Designing a minibinder against an Actinomycetes FMN-binding protein

The site on this Actinomycetes FMN-binding protein posed a mixed chemical problem. A helix presented aromatic rings among polar and charged side chains, while the glycine-rich loop beside it offered mostly backbone. A binder had to cover the former and hydrogen-bond to the latter. All structures and binding outcomes here were computed by a prediction model, and none was measured in an assay.

Target sequence: MTRTVKGSVVQTQFGPVQVQVTLNGNKITTIKALQTPQGGRSSWINKQAVPYLVQQTLTAQSAAIQGVGGATYTTEGWITSLQSALSK

Starting binder, 85 residues: GEEYVRIFPFRKSPGSPPLPVIVPVEPDDSPDIVARLDRLRNNPDAAEVAAEIRRIFEERGESDFADLPPGATLDKSVVIRRRVQ

This is the structural model for those sequences.
Amino acid sequence: MTRTVKGSVVQTQFGPVQVQVTLNGNKITTIKALQTPQGGRSSWINKQAVPYLVQQTLTAQSAAIQGVGGATYTTEGWITSLQSALSK
Amino acid sequence: GEEYVRIFPFRKSPGSPPLPVIVPVEPDDSPDIVARLDRLRNNPDAAEVAAEIRRIFEERGESDFADLPPGATLDKSVVIRRRVQ
Repeated sequence: MTRTVKGSVVQTQFGPVQVQVTLNGNKITTIKALQTPQGGRSSWINKQAVPYLVQQTLTAQSAAIQGVGGATYTTEGWITSLQSALSK
Repeated sequence: GEEYVRIFPFRKSPGSPPLPVIVPVEPDDSPDIVARLDRLRNNPDAAEVAAEIRRIFEERGESDFADLPPGATLDKSVVIRRRVQ
């Protein structure tokens, strides 16, 4: 059974973070950032964390990931949004 | 000008998955910050590198850096560049 779920929109001091996951049964097959923070330094630079967060999520198959230093708010928002998506 | 990120691949312990720390640099950042980051690429001491990165974040008004446990290591840093249009 394949389902696609949006996580909650998590507000950070640099803007919203939201993920979307696709699951097949109990397996996360895809995760992508629907929203990433736009504040602070360049949004492009902040988005460099996303590929790491994607890989960490797919490897962990959960929200229990290490995160990315220098992108703490993006990491925290990602984790919170992912926890929300997985609870649905 | 040119903007880039320097990515410091820390590990919590030898054999652990990388814990990357991303430090962005913009063309108008001070030459001092650029020189300090450049010197860190050759420093193998994870604790010294983490401390200097933390100081840089503090100077920028950012406190976006996870604690490292004792025994943490540091792999060679990587630069990813993008030209500013």

Initially, the binder's second strand paired with the backbone of target G69, its first and third strands lay against the target helix carrying W44 and Y52, and its D64 held target G70 to T72. Each round altered the parent, meaning the best design so far. Substitutions always refer to the binder.

Round 1 combined V5M, P20T and D29Q. V5 had rested on target W44 and Q48, P20 on target Y52 and V68, and D29 had formed a salt bridge with target R41. The trio was a clear loser in predicted binding. No reliable complex emerged, so the lost charge and altered packing could not be weighed separately.

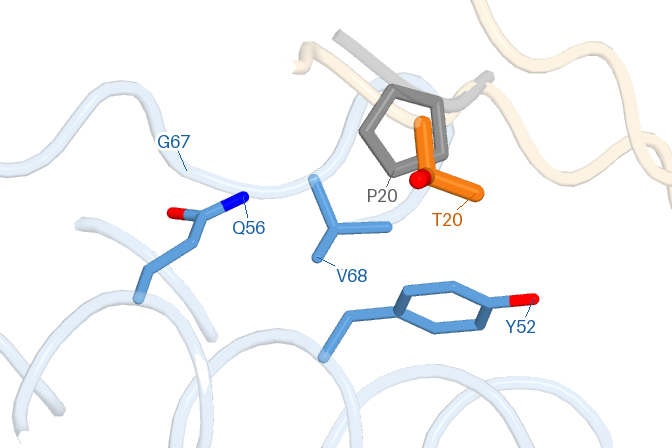
P20T beside target Y52, Q56, G67 and V68, with the old side chain gray, the new one orange and target residues blue. Dashes in these pictures mark polar contacts in a single prediction; only those that persist from model to model count as bonds in the text.

Round 2 tried P17L, D29E and F57A. P17 had grazed target Q66, D29 had paired with target R41, and F57 had covered target G70. Predicted binding favored the parent. L17 gained a backbone hydrogen bond to target Q66, but E29 and A57 held no lasting contact. Losing the salt bridge and the ring over glycine probably outweighed the gain.

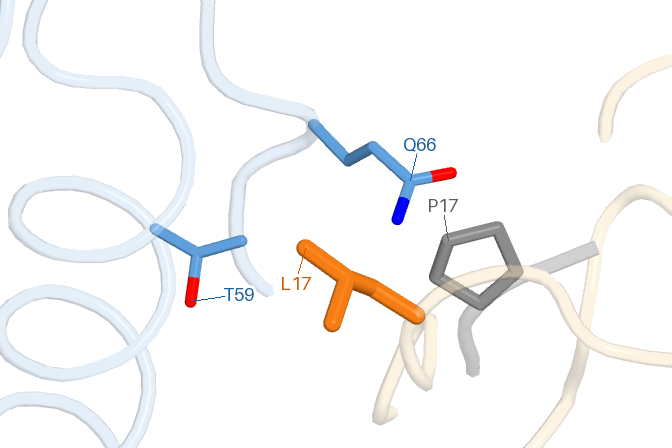
P17L near target T59 and Q66.

Round 3 introduced P17G, P20T and R60P. The prolines had bordered target Q66, Y52 and V68, while R60 had lain against the like-charged target R41. The set seemed to hurt modelled binding badly, and the binder could not be placed with confidence. Proline may have disrupted the second helix, although P20T was also common to this round and round 1.

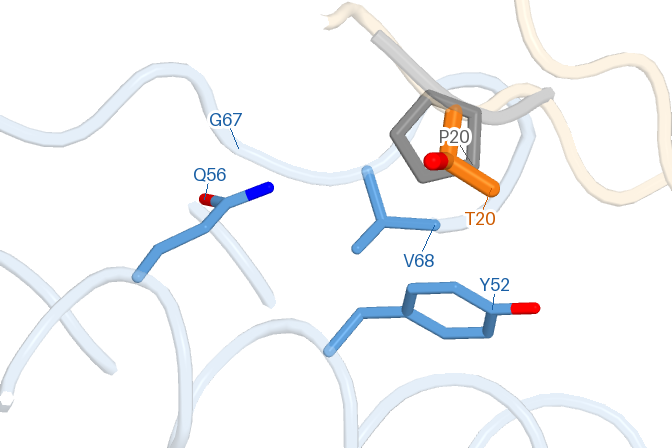
P20T with target Y52, Q56, G67 and V68.

Round 4 paired V21D with R82L, where valine had touched target G69 and arginine target W44. Predicted binding was much lower, with no dependable pose. Aspartate suits strands poorly and may have unsettled the backbone pairing, though R82L could have contributed.

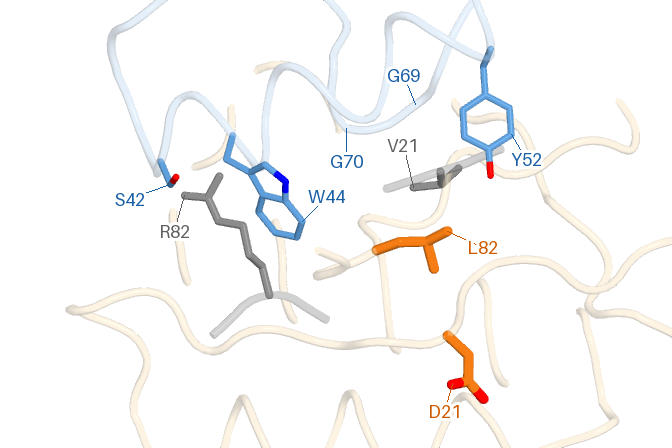
V21D and R82L, laid onto the parent's pose, with target W44, Y52, G69 and G70.

Round 5 made F57M, E62M and R82Y. F57 had covered target G70, E62 had brushed target R41, and R82 had leaned on target W44. With these in place, computed binding fell. Y82 still met the tryptophan, but binder E3 lost it, and neither methionine engaged the target steadily. A flexible chain may have covered glycine less well than a flat ring.

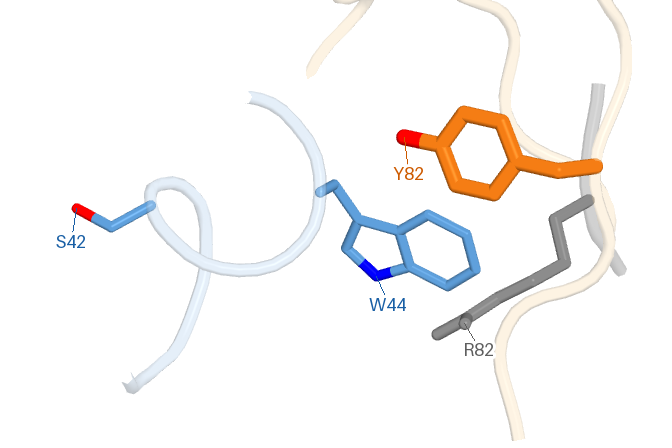
R82Y beside target S42 and W44.

Round 6 tested V21A and D29L, replacing a contact with target G69 and the salt bridge to target R41. Predicted binding moved sharply downward, and no convincing complex formed. Leucine could not pair with a charge, and alanine may have supported the strand less well.

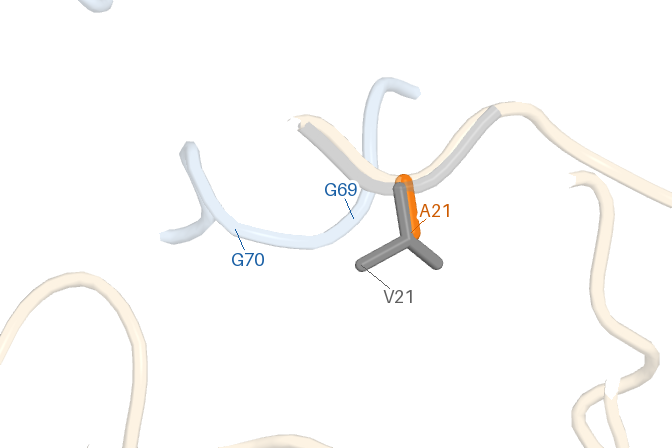
V21A next to target G69 and G70.

Round 7 brought K12T, V21G and D29E. K12 had skimmed target Q66, V21 had touched target G69, and D29 had paired with target R41. The combination lost heavily in the prediction, again without a trustworthy pose. Glycine plausibly loosened the strand, and E29 had already failed to keep the salt bridge in round 2.

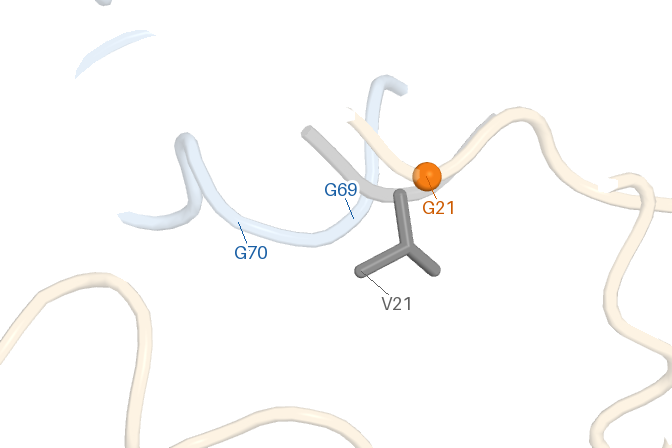
V21G next to target G69 and G70.

Round 8 combined P20I, A35R and D64Q. P20 had sat on target Y52 and V68, A35 had no stable contact, and D64 had hydrogen-bonded along target G70 to T72. Predicted binding was roughly a tie, and the parent stayed. I20 kept target Y52 and the backbone bond to G69, R35 remained unengaged, and Q64 only grazed target T72. The contacts did not explain why losing the aspartate's network cost so little.

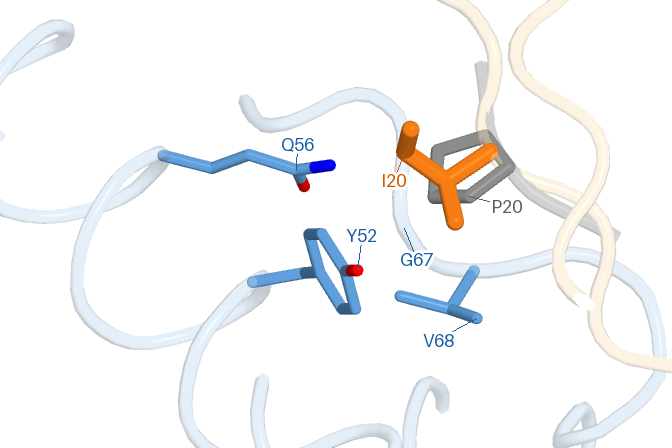
P20I among target Y52, Q56, G67 and V68.

Round 9 tried P18N, L19V and R60E. P18 and L19 had met target Q66 through a backbone hydrogen bond and packing, respectively, and R60 had crowded target R41. The changes appeared to hurt predicted binding. E60 turned the like-charge pairing into a salt bridge, and V19 kept its contact. However, N18 lost the hydrogen bond, and binder E3 and F57 left target W44 and G70, which perhaps cancelled the benefit.

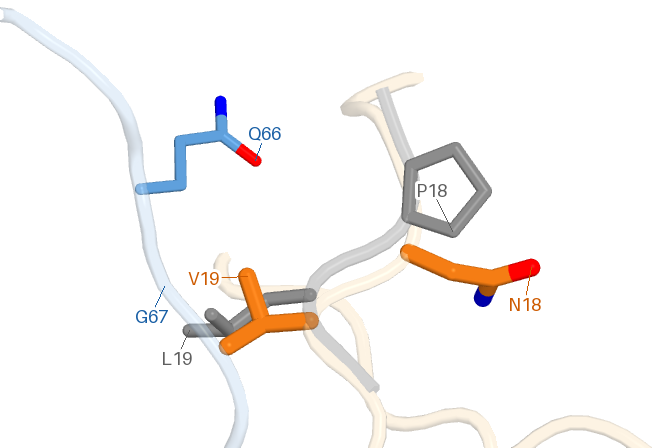
P18N and L19V near target Q66 and G67.

Round 10 paired F57Y with R82M, at residues that had covered target G70 and W44, respectively. Modelled binding was lower. Y57 scarcely reached the glycine, and M82 left the tryptophan and merely brushed target Q48. Either loss of packing could have been responsible.

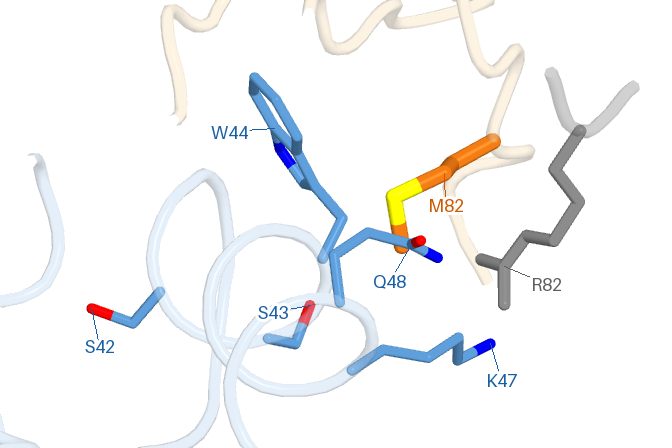
R82M near target W44, K47 and Q48.

Round 11 introduced P9E, V21H and R82Y. P9 had made no lasting contact, V21 had touched target G69, and R82 had rested on target W44. Predicted binding rose, and this variant became the parent. H21 and Y82 retained those partners, while E9 both packed against and hydrogen-bonded to target Y52. Binder I7, P17 and P18 also gained contacts with target Q48, T59 and Y52, respectively. A carboxylate suits a tyrosine hydroxyl, making E9 a plausible contributor, though it was not isolated.

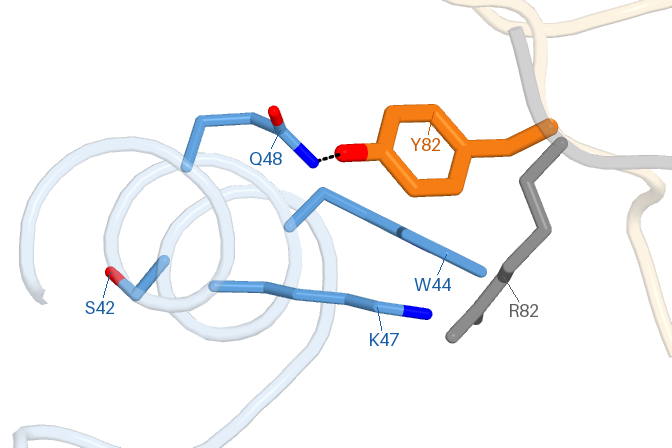
R82Y with target W44, K47 and Q48.

Round 12 made I7K, I22T and A66S. I7 had lain on target Q48 and Y52, I22 had nestled among target Q48, A49 and V68, and A66 had grazed target G69. Computed binding went steeply downward, leaving no credible pose. Placing polar groups in the hydrophobic center of the interface was the likely cause.

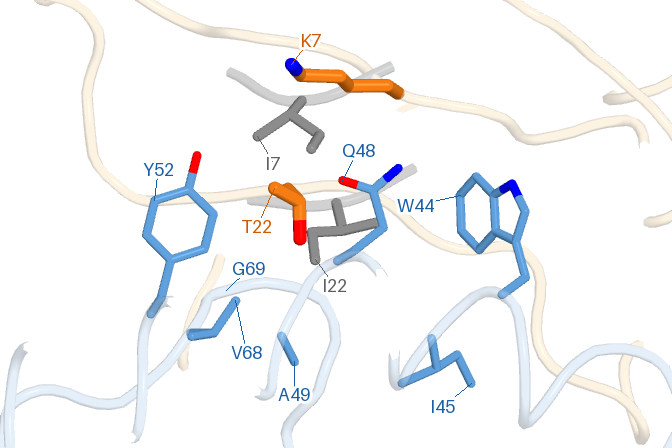
I7K and I22T facing target Q48, A49, Y52 and V68.

Round 13 tested E9A and E62Y. In this parent, E9 had bonded to target Y52 and E62 had formed a salt bridge with target R41. The pair was a decided loser for predicted binding, and the model found no secure placement. Both carboxylates were gone, so either polar link may have mattered.

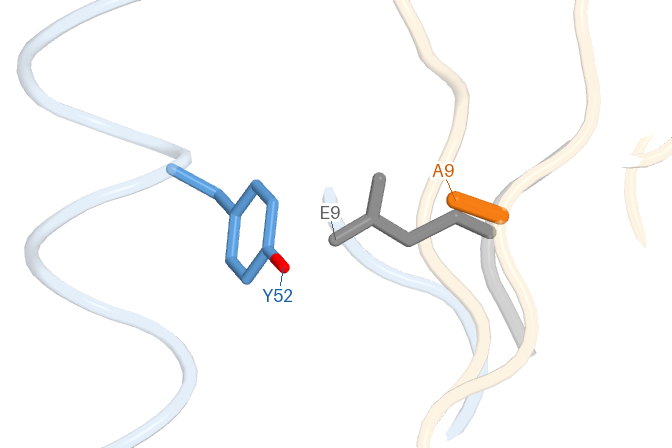
E9A beside target Y52.

Round 14 paired P20I with the reversion Y82R. P20 had packed against target Y52 and V68, and Y82 against target W44. The predicted advantage went strongly to the parent. Both new residues kept those partners, but binder I7, E9 and P17 lost packing on target Q48, Y52 and T59. The strands may have shifted subtly.

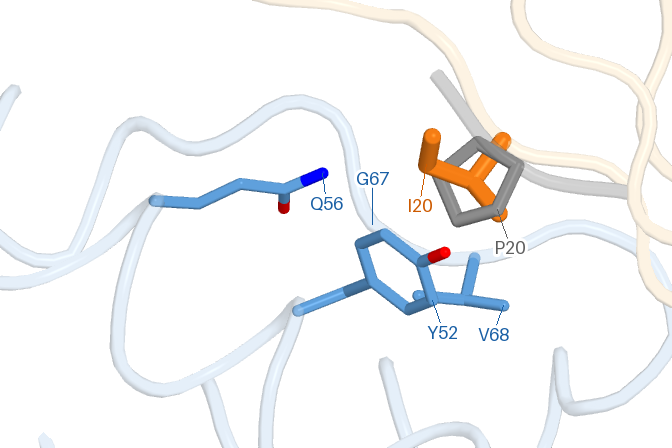
P20I with target Y52, Q56, G67 and V68.

Round 15 combined P20I with F65Q. P20 had contacted target Y52 and V68, while F65 had skimmed target G70 and T72. This seemed very damaging to modelled binding. I20 kept its contacts, and Q65 met target T72 and hydrogen-bonded to target E76. However, binder D64 released target G70, and binder P18 lost a backbone bond to target Q56. Proline's rigidity may have mattered more in this parent than in round 8.

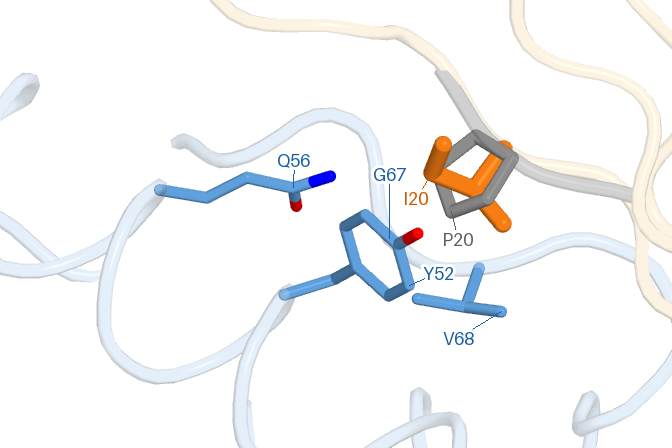
P20I against target Y52, Q56, G67 and V68.

Round 16 tried E3M with Y82R. E3 had only grazed target W44, on which Y82 had rested. Predicted binding was higher, and the variant became the parent. M3 packed against target R41 and W44, R82 stayed on the tryptophan, and binder I80 joined them, although binder I7 lost target Q48. Methionine probably covered the indole better than glutamate. The result also suggested that P20I, more than Y82R, had hurt round 14.

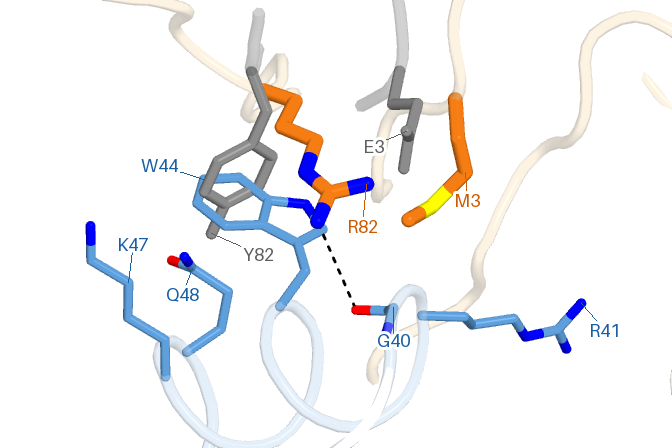
E3M and Y82R around target R41, W44, K47 and Q48.

Round 17 made I7V, P24A and R82Y. I7 had touched target Y52, P24 target R41 and I45, and R82 target W44. Predicted binding rose, and the substitutions were kept. V7 reached both target Q48 and Y52, A24 retained proline's partners, and Y82 packed on target W44 and K47 while hydrogen-bonding to Q48. Binder I22 gained target I45, and binder E26 and D29 engaged target R41, though M3 left it and P17 and P18 lost some packing. The smaller side chains may have let the sheet settle closer.

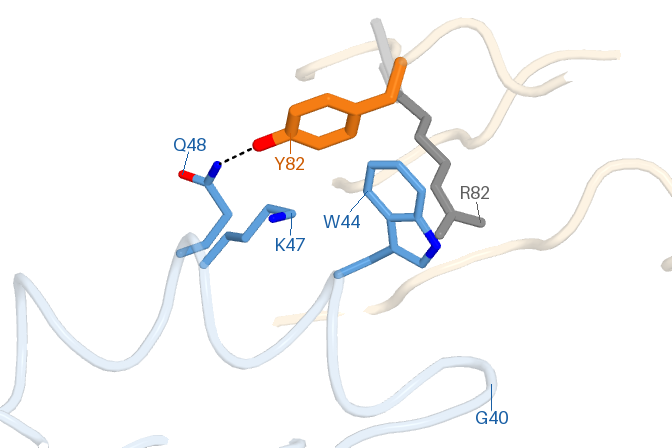
R82Y with target W44, K47 and Q48.

The round 17 design was the best overall. It carried E3M, I7V, P9E, V21H, P24A and R82Y, had a confidently modelled interface, and was predicted to bind far better than the starting design.

Final binder: GEMYVRVFEFRKSPGSPPLPHIVAVEPDDSPDIVARLDRLRNNPDAAEVAAEIRRIFEERGESDFADLPPGATLDKSVVIRYRVQ

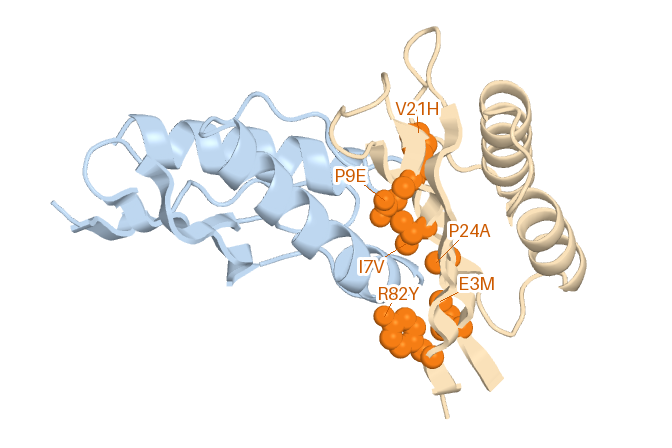
The final complex, with the target pale blue, the binder pale orange and the side chains that differ from the start shown as orange spheres.

Because substitutions always came in groups, the preferences at individual positions remained inferences. The predictions favored a binder strand paired with target G69 through P20 and I22, with isoleucine filling the patch formed by target I45, A49 and V68. Target Y52 suited a small aliphatic residue at binder position 7 and glutamate at 9. Target W44 suited methionine at 3 and tyrosine or arginine at 82. Target R41 was best surrounded by carboxylates at binder positions 26, 29 and 62. Along the glycine-rich loop, the best design kept F57 and D64, although the latter was once replaced without a net predicted cost.

The predictions disfavored variants with polar residues at binder positions 7 and 22, with aspartate, alanine or glycine at 21, or with any of the replacements tried for D29 or F57. Replacing P20 never gave a predicted gain, and a new hydrogen bond or salt bridge generally did not pay when established contacts were lost elsewhere.